Mutating a minibinder against a VapC family toxin

The target is a type II toxin-antitoxin system VapC family toxin from Hymenobacter.

Target sequence: MSPTLLDTDTLSLLLRQQPTVDSRAYEYMQVQGVLQFSIITYYESLSGLLYRDARQQLRQFQQLVALHEIVPLTTESVAISARIEADLRSRGQSIGPTDTLIAGIALANNLQLATNNTRHFSRIEGLQLVNWTQ

Starting binder, 65 residues: HDLSDEEKDELEEALMDEFEEVHLIYYDIIHNDPDITPEQRKELIISFFLLIKAFFRFLRKYFDR

A model of the two together, with the target as the first chain:
Amino acid sequence: MSPTLLDTDTLSLLLRQQPTVDSRAYEYMQVQGVLQFSIITYYESLSGLLYRDARQQLRQFQQLVALHEIVPLTTESVAISARIEADLRSRGQSIGPTDTLIAGIALANNLQLATNNTRHFSRIEGLQLVNWTQ
Amino acid sequence: HDLSDEEKDELEEALMDEFEEVHLIYYDIIHNDPDITPEQRKELIISFFLLIKAFFRFLRKYFDR
């Protein structure tokens, strides 16, 4: 399996132990060793769990991500995100700032993106997509 | 058995605290043990991933109200 960045929805399914996503994560780690999430996904997941006061899920999230990789924003990744946003906006096809930031991180690090929101991300040239729910 | 909601909350929290001790042991070995190989490190990461799943599935089964 190729190096892959997991999006927020995929992490959410992993925390809920969706069987297909769990099996894919296990297979991935056998090859790649660790899971990879963006700093944007970390923010979105943490803020949602804190808002809901979801004690079990928050503990699970914190323990899971502590042993895996969080991929940061950088000047390079943000520059890529900005080019994507400018191009999509010029075509009336903007996909939202967090999604363009995630895409920039994936492209800057030569990662494919695991997502089930393929409609939005398919608009981004050069971004490889996989869907771990299938 | 027939624990009150408050007693269940206390037991659940205590179990999560004990599991955090297990997490800290894994974390310390993975990051600080000079003797593990890269393959052993991968095996520990996968082992804990599976352990998290089993533990939190158990908690949901017994404490989900």

All structures and outcomes here come from model predictions, and none from experiment.

1. Lys42Thr and Ile46Asn, applied to the starting binder, yield a far looser predicted binder. In the binder's second helix, Lys42 hydrogen bonds to the backbone of target Gln30 and rests against Gly33, while Ile46 covers target Tyr26, Met29 and Gln30. The candidate cannot be placed reliably on the target, so its contacts are unknown. Threonine lacks lysine's reach and asparagine is a polar substitute on a largely hydrophobic patch, so either could be responsible. The starting sequence remains the working design.

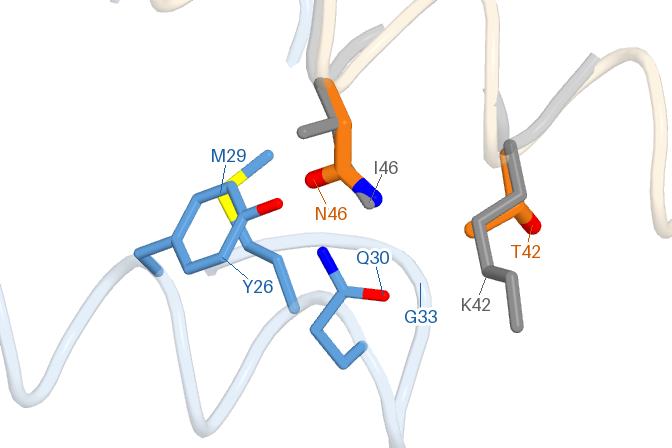
Ile46Asn and Lys42Thr beside target Tyr26, Met29, Gln30 and Gly33, with old side chains gray, new ones orange and target residues blue. Dashes in these pictures mark polar contacts in a single prediction; a bond that most other predictions lack is treated as absent in the text.

2. With Lys42Leu and Leu59Tyr, the binder likely ranks far below the working design. Again, no trustworthy model of the complex emerges. Leucine has no side-chain donor for the target's Gln30 backbone, and tyrosine adds bulk where binder Leu59 lies against target Gln56. Losing Lys42 is the common thread so far, but each time another mutation comes with it.

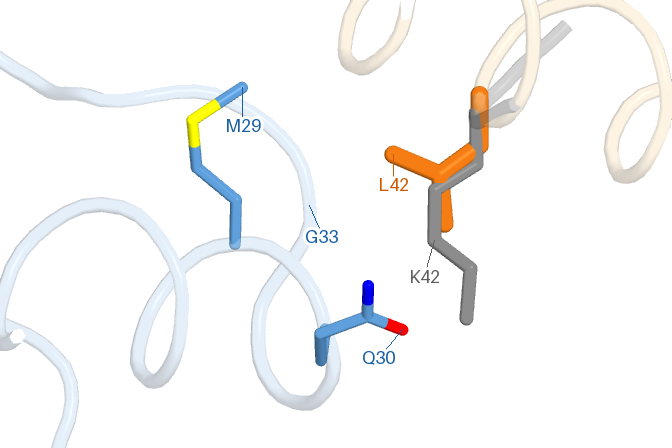
Lys42Leu near target Met29, Gln30 and Gly33.

3. The predicted interaction between the target and the Asp17Glu, Lys53Asn variant is essentially unaffected. In the binder's first helix, Asp17 forms a salt bridge with target Arg59, which the longer glutamate only grazes. In the second, Asn53 keeps the lysine's backbone hydrogen bond and packing with target Gln17, and replaces its salt bridge to target Asp22 with a hydrogen bond. That neutral bond may be enough here. With no gain, neither mutation is kept.

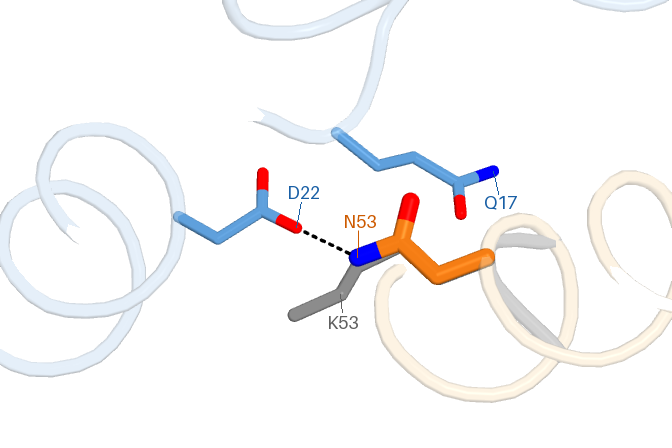
Lys53Asn with target Gln17 and Asp22.

4. The Leu50Asn variant's predicted binding underperforms the working design by a wide margin. Binder Leu50 lies against target Tyr26, whereas asparagine scarcely reaches it. Binder Ile52 also loses target Gln60, and binder Glu20 trades its hydrogen bond to target Gln63 for a salt bridge to Arg59. This is a single mutation, so the inference is fairly direct: the tyrosine ring seems to need a hydrophobic partner.

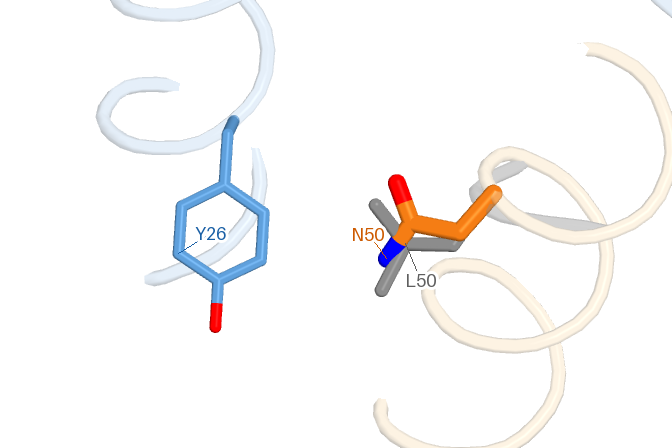
Leu50Asn next to target Tyr26.

5. Asp17Ser makes predicted binding weaker. Serine is short and uncharged, and the salt bridge to target Arg59 disappears. Binder Glu20 turns from target Gln63 to that arginine, while binder Met16 loses its backbone hydrogen bond to Arg59 and binder Tyr27 loses target Ala66. Since Glu17 also gave up the bridge without an evident penalty, a nearby negative charge may matter more than the exact pairing.

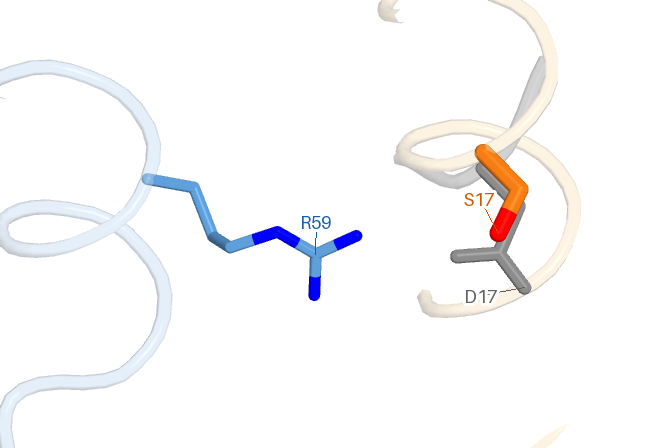
Asp17Ser beside target Arg59.

6. Met16Tyr and Arg57Thr on the binder: predicted binding is far down against the working design. Tyr16 still lies against target Gln56 and Arg59, but lacks methionine's backbone hydrogen bond to the arginine. Thr57 preserves the hydrogen bond to target Gln17. Nearby, binder Asp17 loses its salt bridge, and binder Glu12 and Leu59 stop packing against target Gln56. The rigid ring may disturb this cluster, though the shorter, uncharged residue at 57 could also contribute.

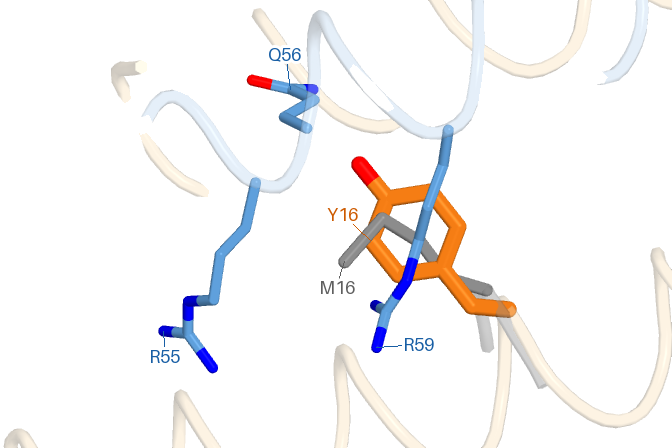
Met16Tyr among target Arg55, Gln56 and Arg59.

7. Phe56Tyr, applied to the working design, yields a tighter predicted binder. Phe56, in the binder's second helix, packs against target Gln56, Arg59 and Gln60. Tyrosine retains all three and also reaches target Gln63, both touching it and hydrogen bonding to it. The likely advantage is that the ring keeps its seat while the added hydroxyl finds a polar partner. This candidate becomes the working design.

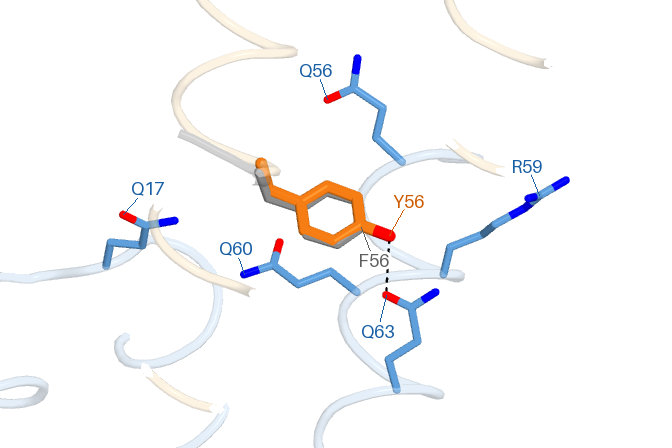
Phe56Tyr with target Gln17, Gln56, Arg59, Gln60 and Gln63.

8. With Met16His and Arg60Gln, the binder likely ranks alongside the working design. His16 keeps the packing on target Gln56 and Arg59, and exchanges the backbone hydrogen bond to Arg59 for a hydrogen bond to Gln56. Binder Arg60 only brushes the target, whereas its glutamine replacement bonds to the backbone of target Arg16 and lies against Gln17. Losses elsewhere, including the salt bridge from binder Asp17, may cancel these gains. The working design stands.

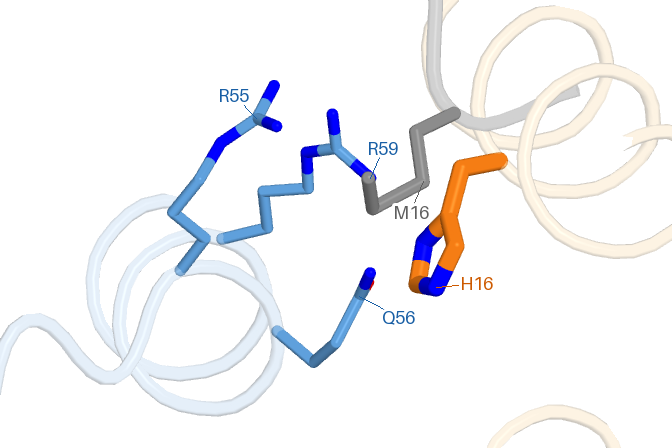
Met16His near target Arg55, Gln56 and Arg59.

9. The predicted interaction between the target and the His23Phe, Ile30Val variant benefits. Both positions are in the binder's first helix. His23 touches only target Gln63, while phenylalanine also covers Ala66. Val30 maintains isoleucine's contact with target Leu67. A more hydrophobic ring over the alanine is the plausible source of the gain, but neither mutation is tested alone. Both join Tyr56 in the working design.

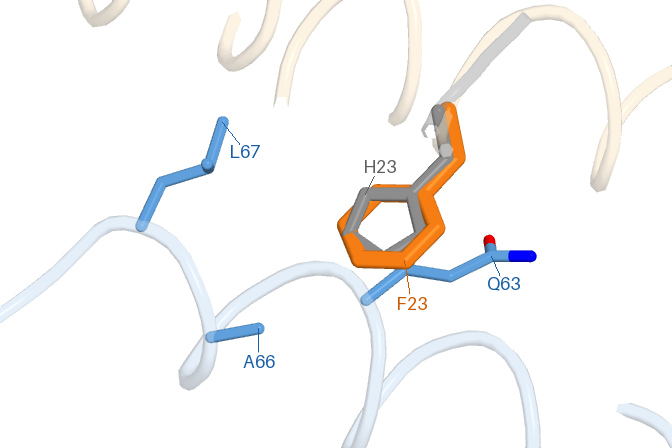
His23Phe against target Gln63, Ala66 and Leu67.

10. The Glu20Gln variant's predicted binding parallels the working design. Either side chain on the binder hydrogen bonds to target Gln63, and no other contacts change. A neutral amide needs no charged partner, which probably explains why removing the charge has so little effect. Glu20 stays.

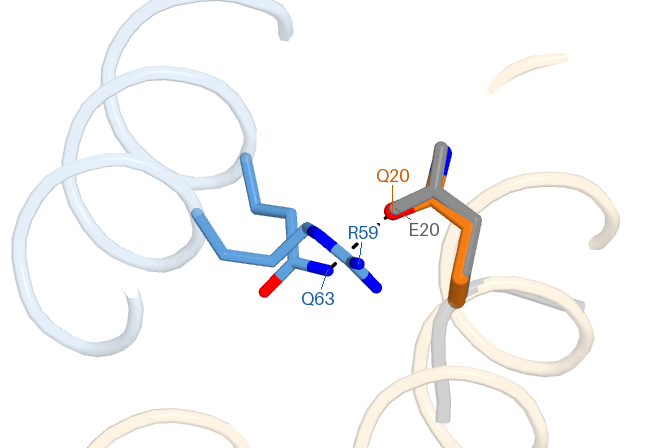
Glu20Gln with target Arg59 and Gln63.

11. Ile52Ser makes predicted binding no different to speak of. Binder Ile52 packs against target Gln60, Gln63 and Leu64, while serine only skims the two glutamines. Binder Phe49 also loses target Leu64, and Tyr56 no longer packs against target Gln63. Binder His31 gains a hydrogen bond to the backbone of target Ala66, but the contacts do not really explain why so much lost packing is tolerated. Ile52 is retained.

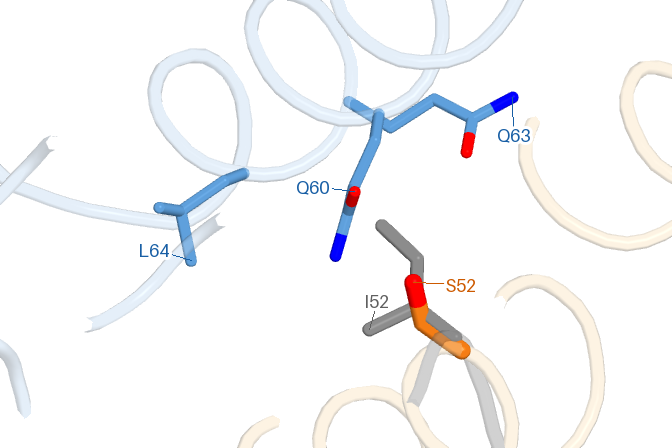
Ile52Ser facing target Gln60, Gln63 and Leu64.

12. Lys8Arg and Met16Leu on the binder: predicted binding is flat against the working design. Position 8 makes no lasting contact with either side chain. Leu16 keeps the packing and backbone hydrogen bond with target Arg59, and leans on target Arg55 instead of Gln56. Binder Glu12 gains a salt bridge to Arg55. Leucine seems a fair stand-in for methionine against the arginines' aliphatic stems, but the pair is not carried forward.

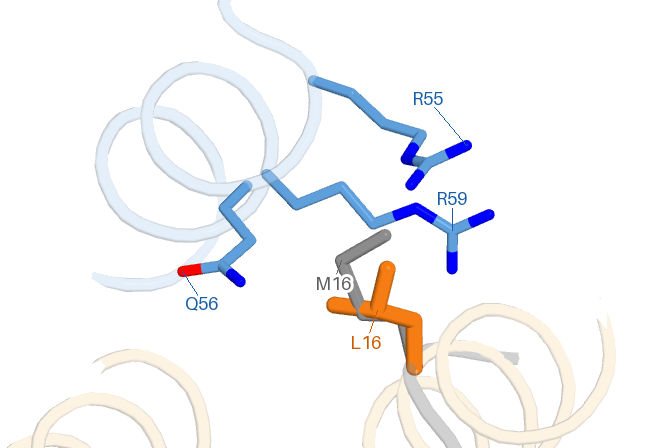
Met16Leu beside target Arg55, Gln56 and Arg59.

13. Lys53Ser, applied to the working design, yields a binder predicted to be roughly equivalent. Serine gives up the lysine's contacts with target Gln17 and hydrogen bonds to target Asp22 in place of the salt bridge. Binder Arg60 takes over from Arg57 in bonding to Gln17. Together with the earlier asparagine, this suggests that a hydrogen bond donor satisfies Asp22 without a positive charge. Lys53 remains.

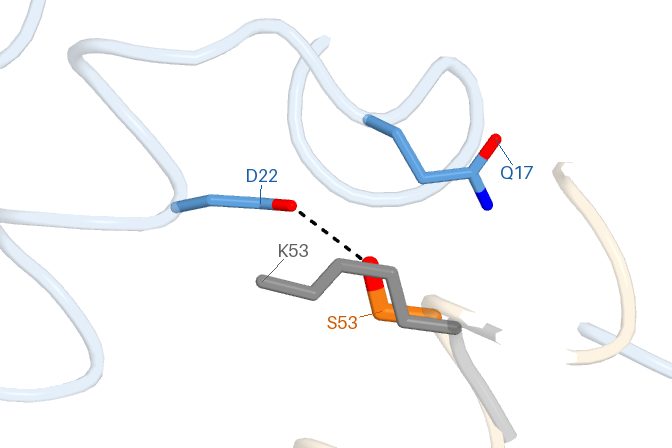
Lys53Ser near target Gln17 and Asp22.

14. With Phe19Tyr, the binder likely ranks below the working design. Both rings pack against target Gln63 from the binder's first helix, so the contacts offer no clear explanation. Unlike the hydroxyl at binder position 56, this one gains no hydrogen bond to the target, and it may pay a desolvation cost for nothing. Phe19 is kept.

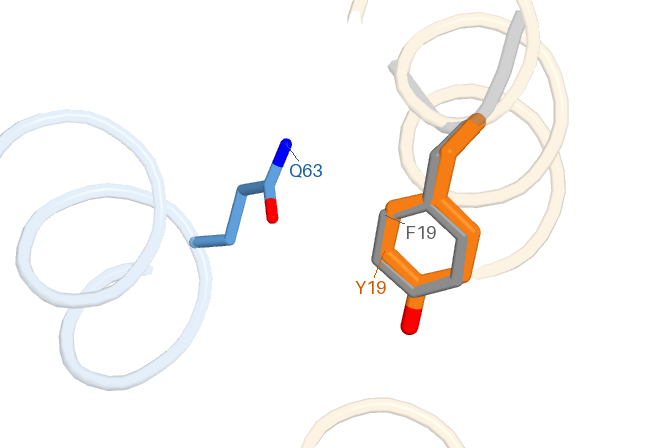
Phe19Tyr against target Gln63.

15. The predicted interaction between the target and the Met16Leu, Ile52Ser variant is largely unaffected. The earlier patterns recur: Leu16 shifts toward target Arg55 while holding Arg59, and Ser52 pulls away from target Gln60, Gln63 and Leu64. Binder Glu12 and His31 again gain their polar contacts, while binder Phe49 loses target Ala25 and Leu64. Two tolerated mutations add up to no advantage, and neither is adopted.

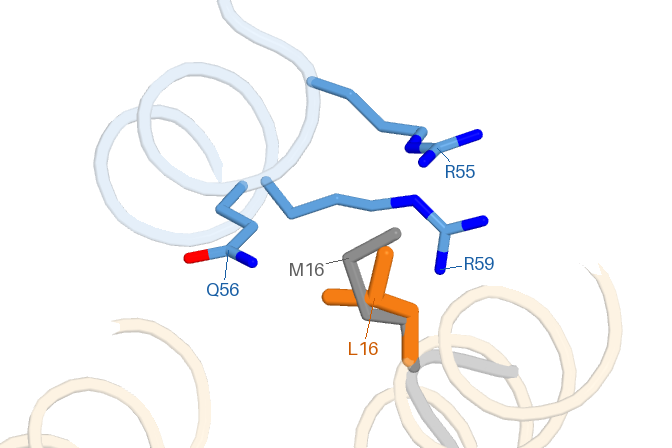
Met16Leu with target Arg55, Gln56 and Arg59.

16. The Tyr27Val, Arg60His variant's predicted binding falls far short of the working design. Binder Tyr27 spans target Ala66 and Leu67, but valine reaches only the leucine. Binder His31 also loses Leu67, and binder Phe48 loses target Gln63. Position 60 makes only glancing contact before and after, so losing the large ring is the likelier cause, although the pairing leaves that unproven.

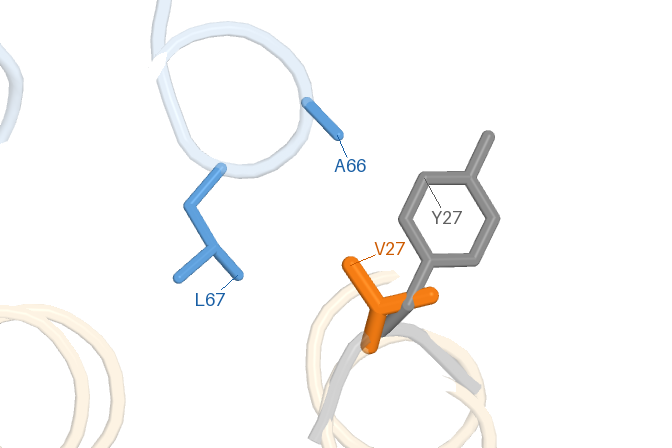
Tyr27Val beside target Ala66 and Leu67.

The best design overall is candidate 9, which carries His23Phe, Ile30Val and Phe56Tyr. It is predicted to bind better than the starting sequence, and its interface is modelled with confidence.

Final sequence: HDLSDEEKDELEEALMDEFEEVFLIYYDIVHNDPDITPEQRKELIISFFLLIKAFYRFLRKYFDR

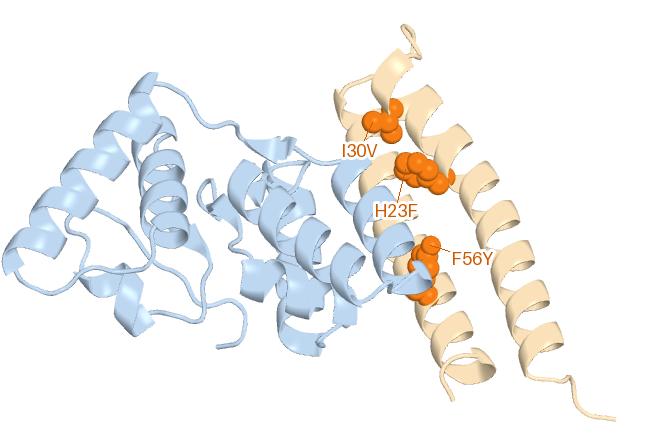
The whole final complex, with the target pale blue, the binder pale orange and side chains that differ from the start as orange spheres.

For this target, the predictions favor hydrophobic cover on two patches. Binder Ile46, Phe49 and Leu50 cover the area around target Tyr26 and Met29, with the clearest evidence for Leu50. Binder Phe23, Tyr27, Val30 and Phe48 cover the area around target Ala66 and Leu67, where large rings at 23 and 27 appear useful. Beside target Gln63, the predictions favor tyrosine at binder position 56, where its hydroxyl makes a hydrogen bond, and phenylalanine at 19.

Among the binder's polar positions, they favor an acidic residue at 17 near target Arg59, a hydrogen bonding partner at 20 for target Gln63, and a donor at 53 for target Asp22. The last two need not be charged. Lys42, which reaches the backbone of target Gln30, is prudent to keep. Position 16 accepts methionine, leucine or histidine, and 52 tolerates serine without benefit.

The single mutations the predictions disfavor are asparagine at 50, serine at 17 and tyrosine at 19. On the weaker evidence of paired mutations, they also argue against replacing Lys42, putting a polar residue at 46, shrinking Tyr27 or introducing tyrosine at 16.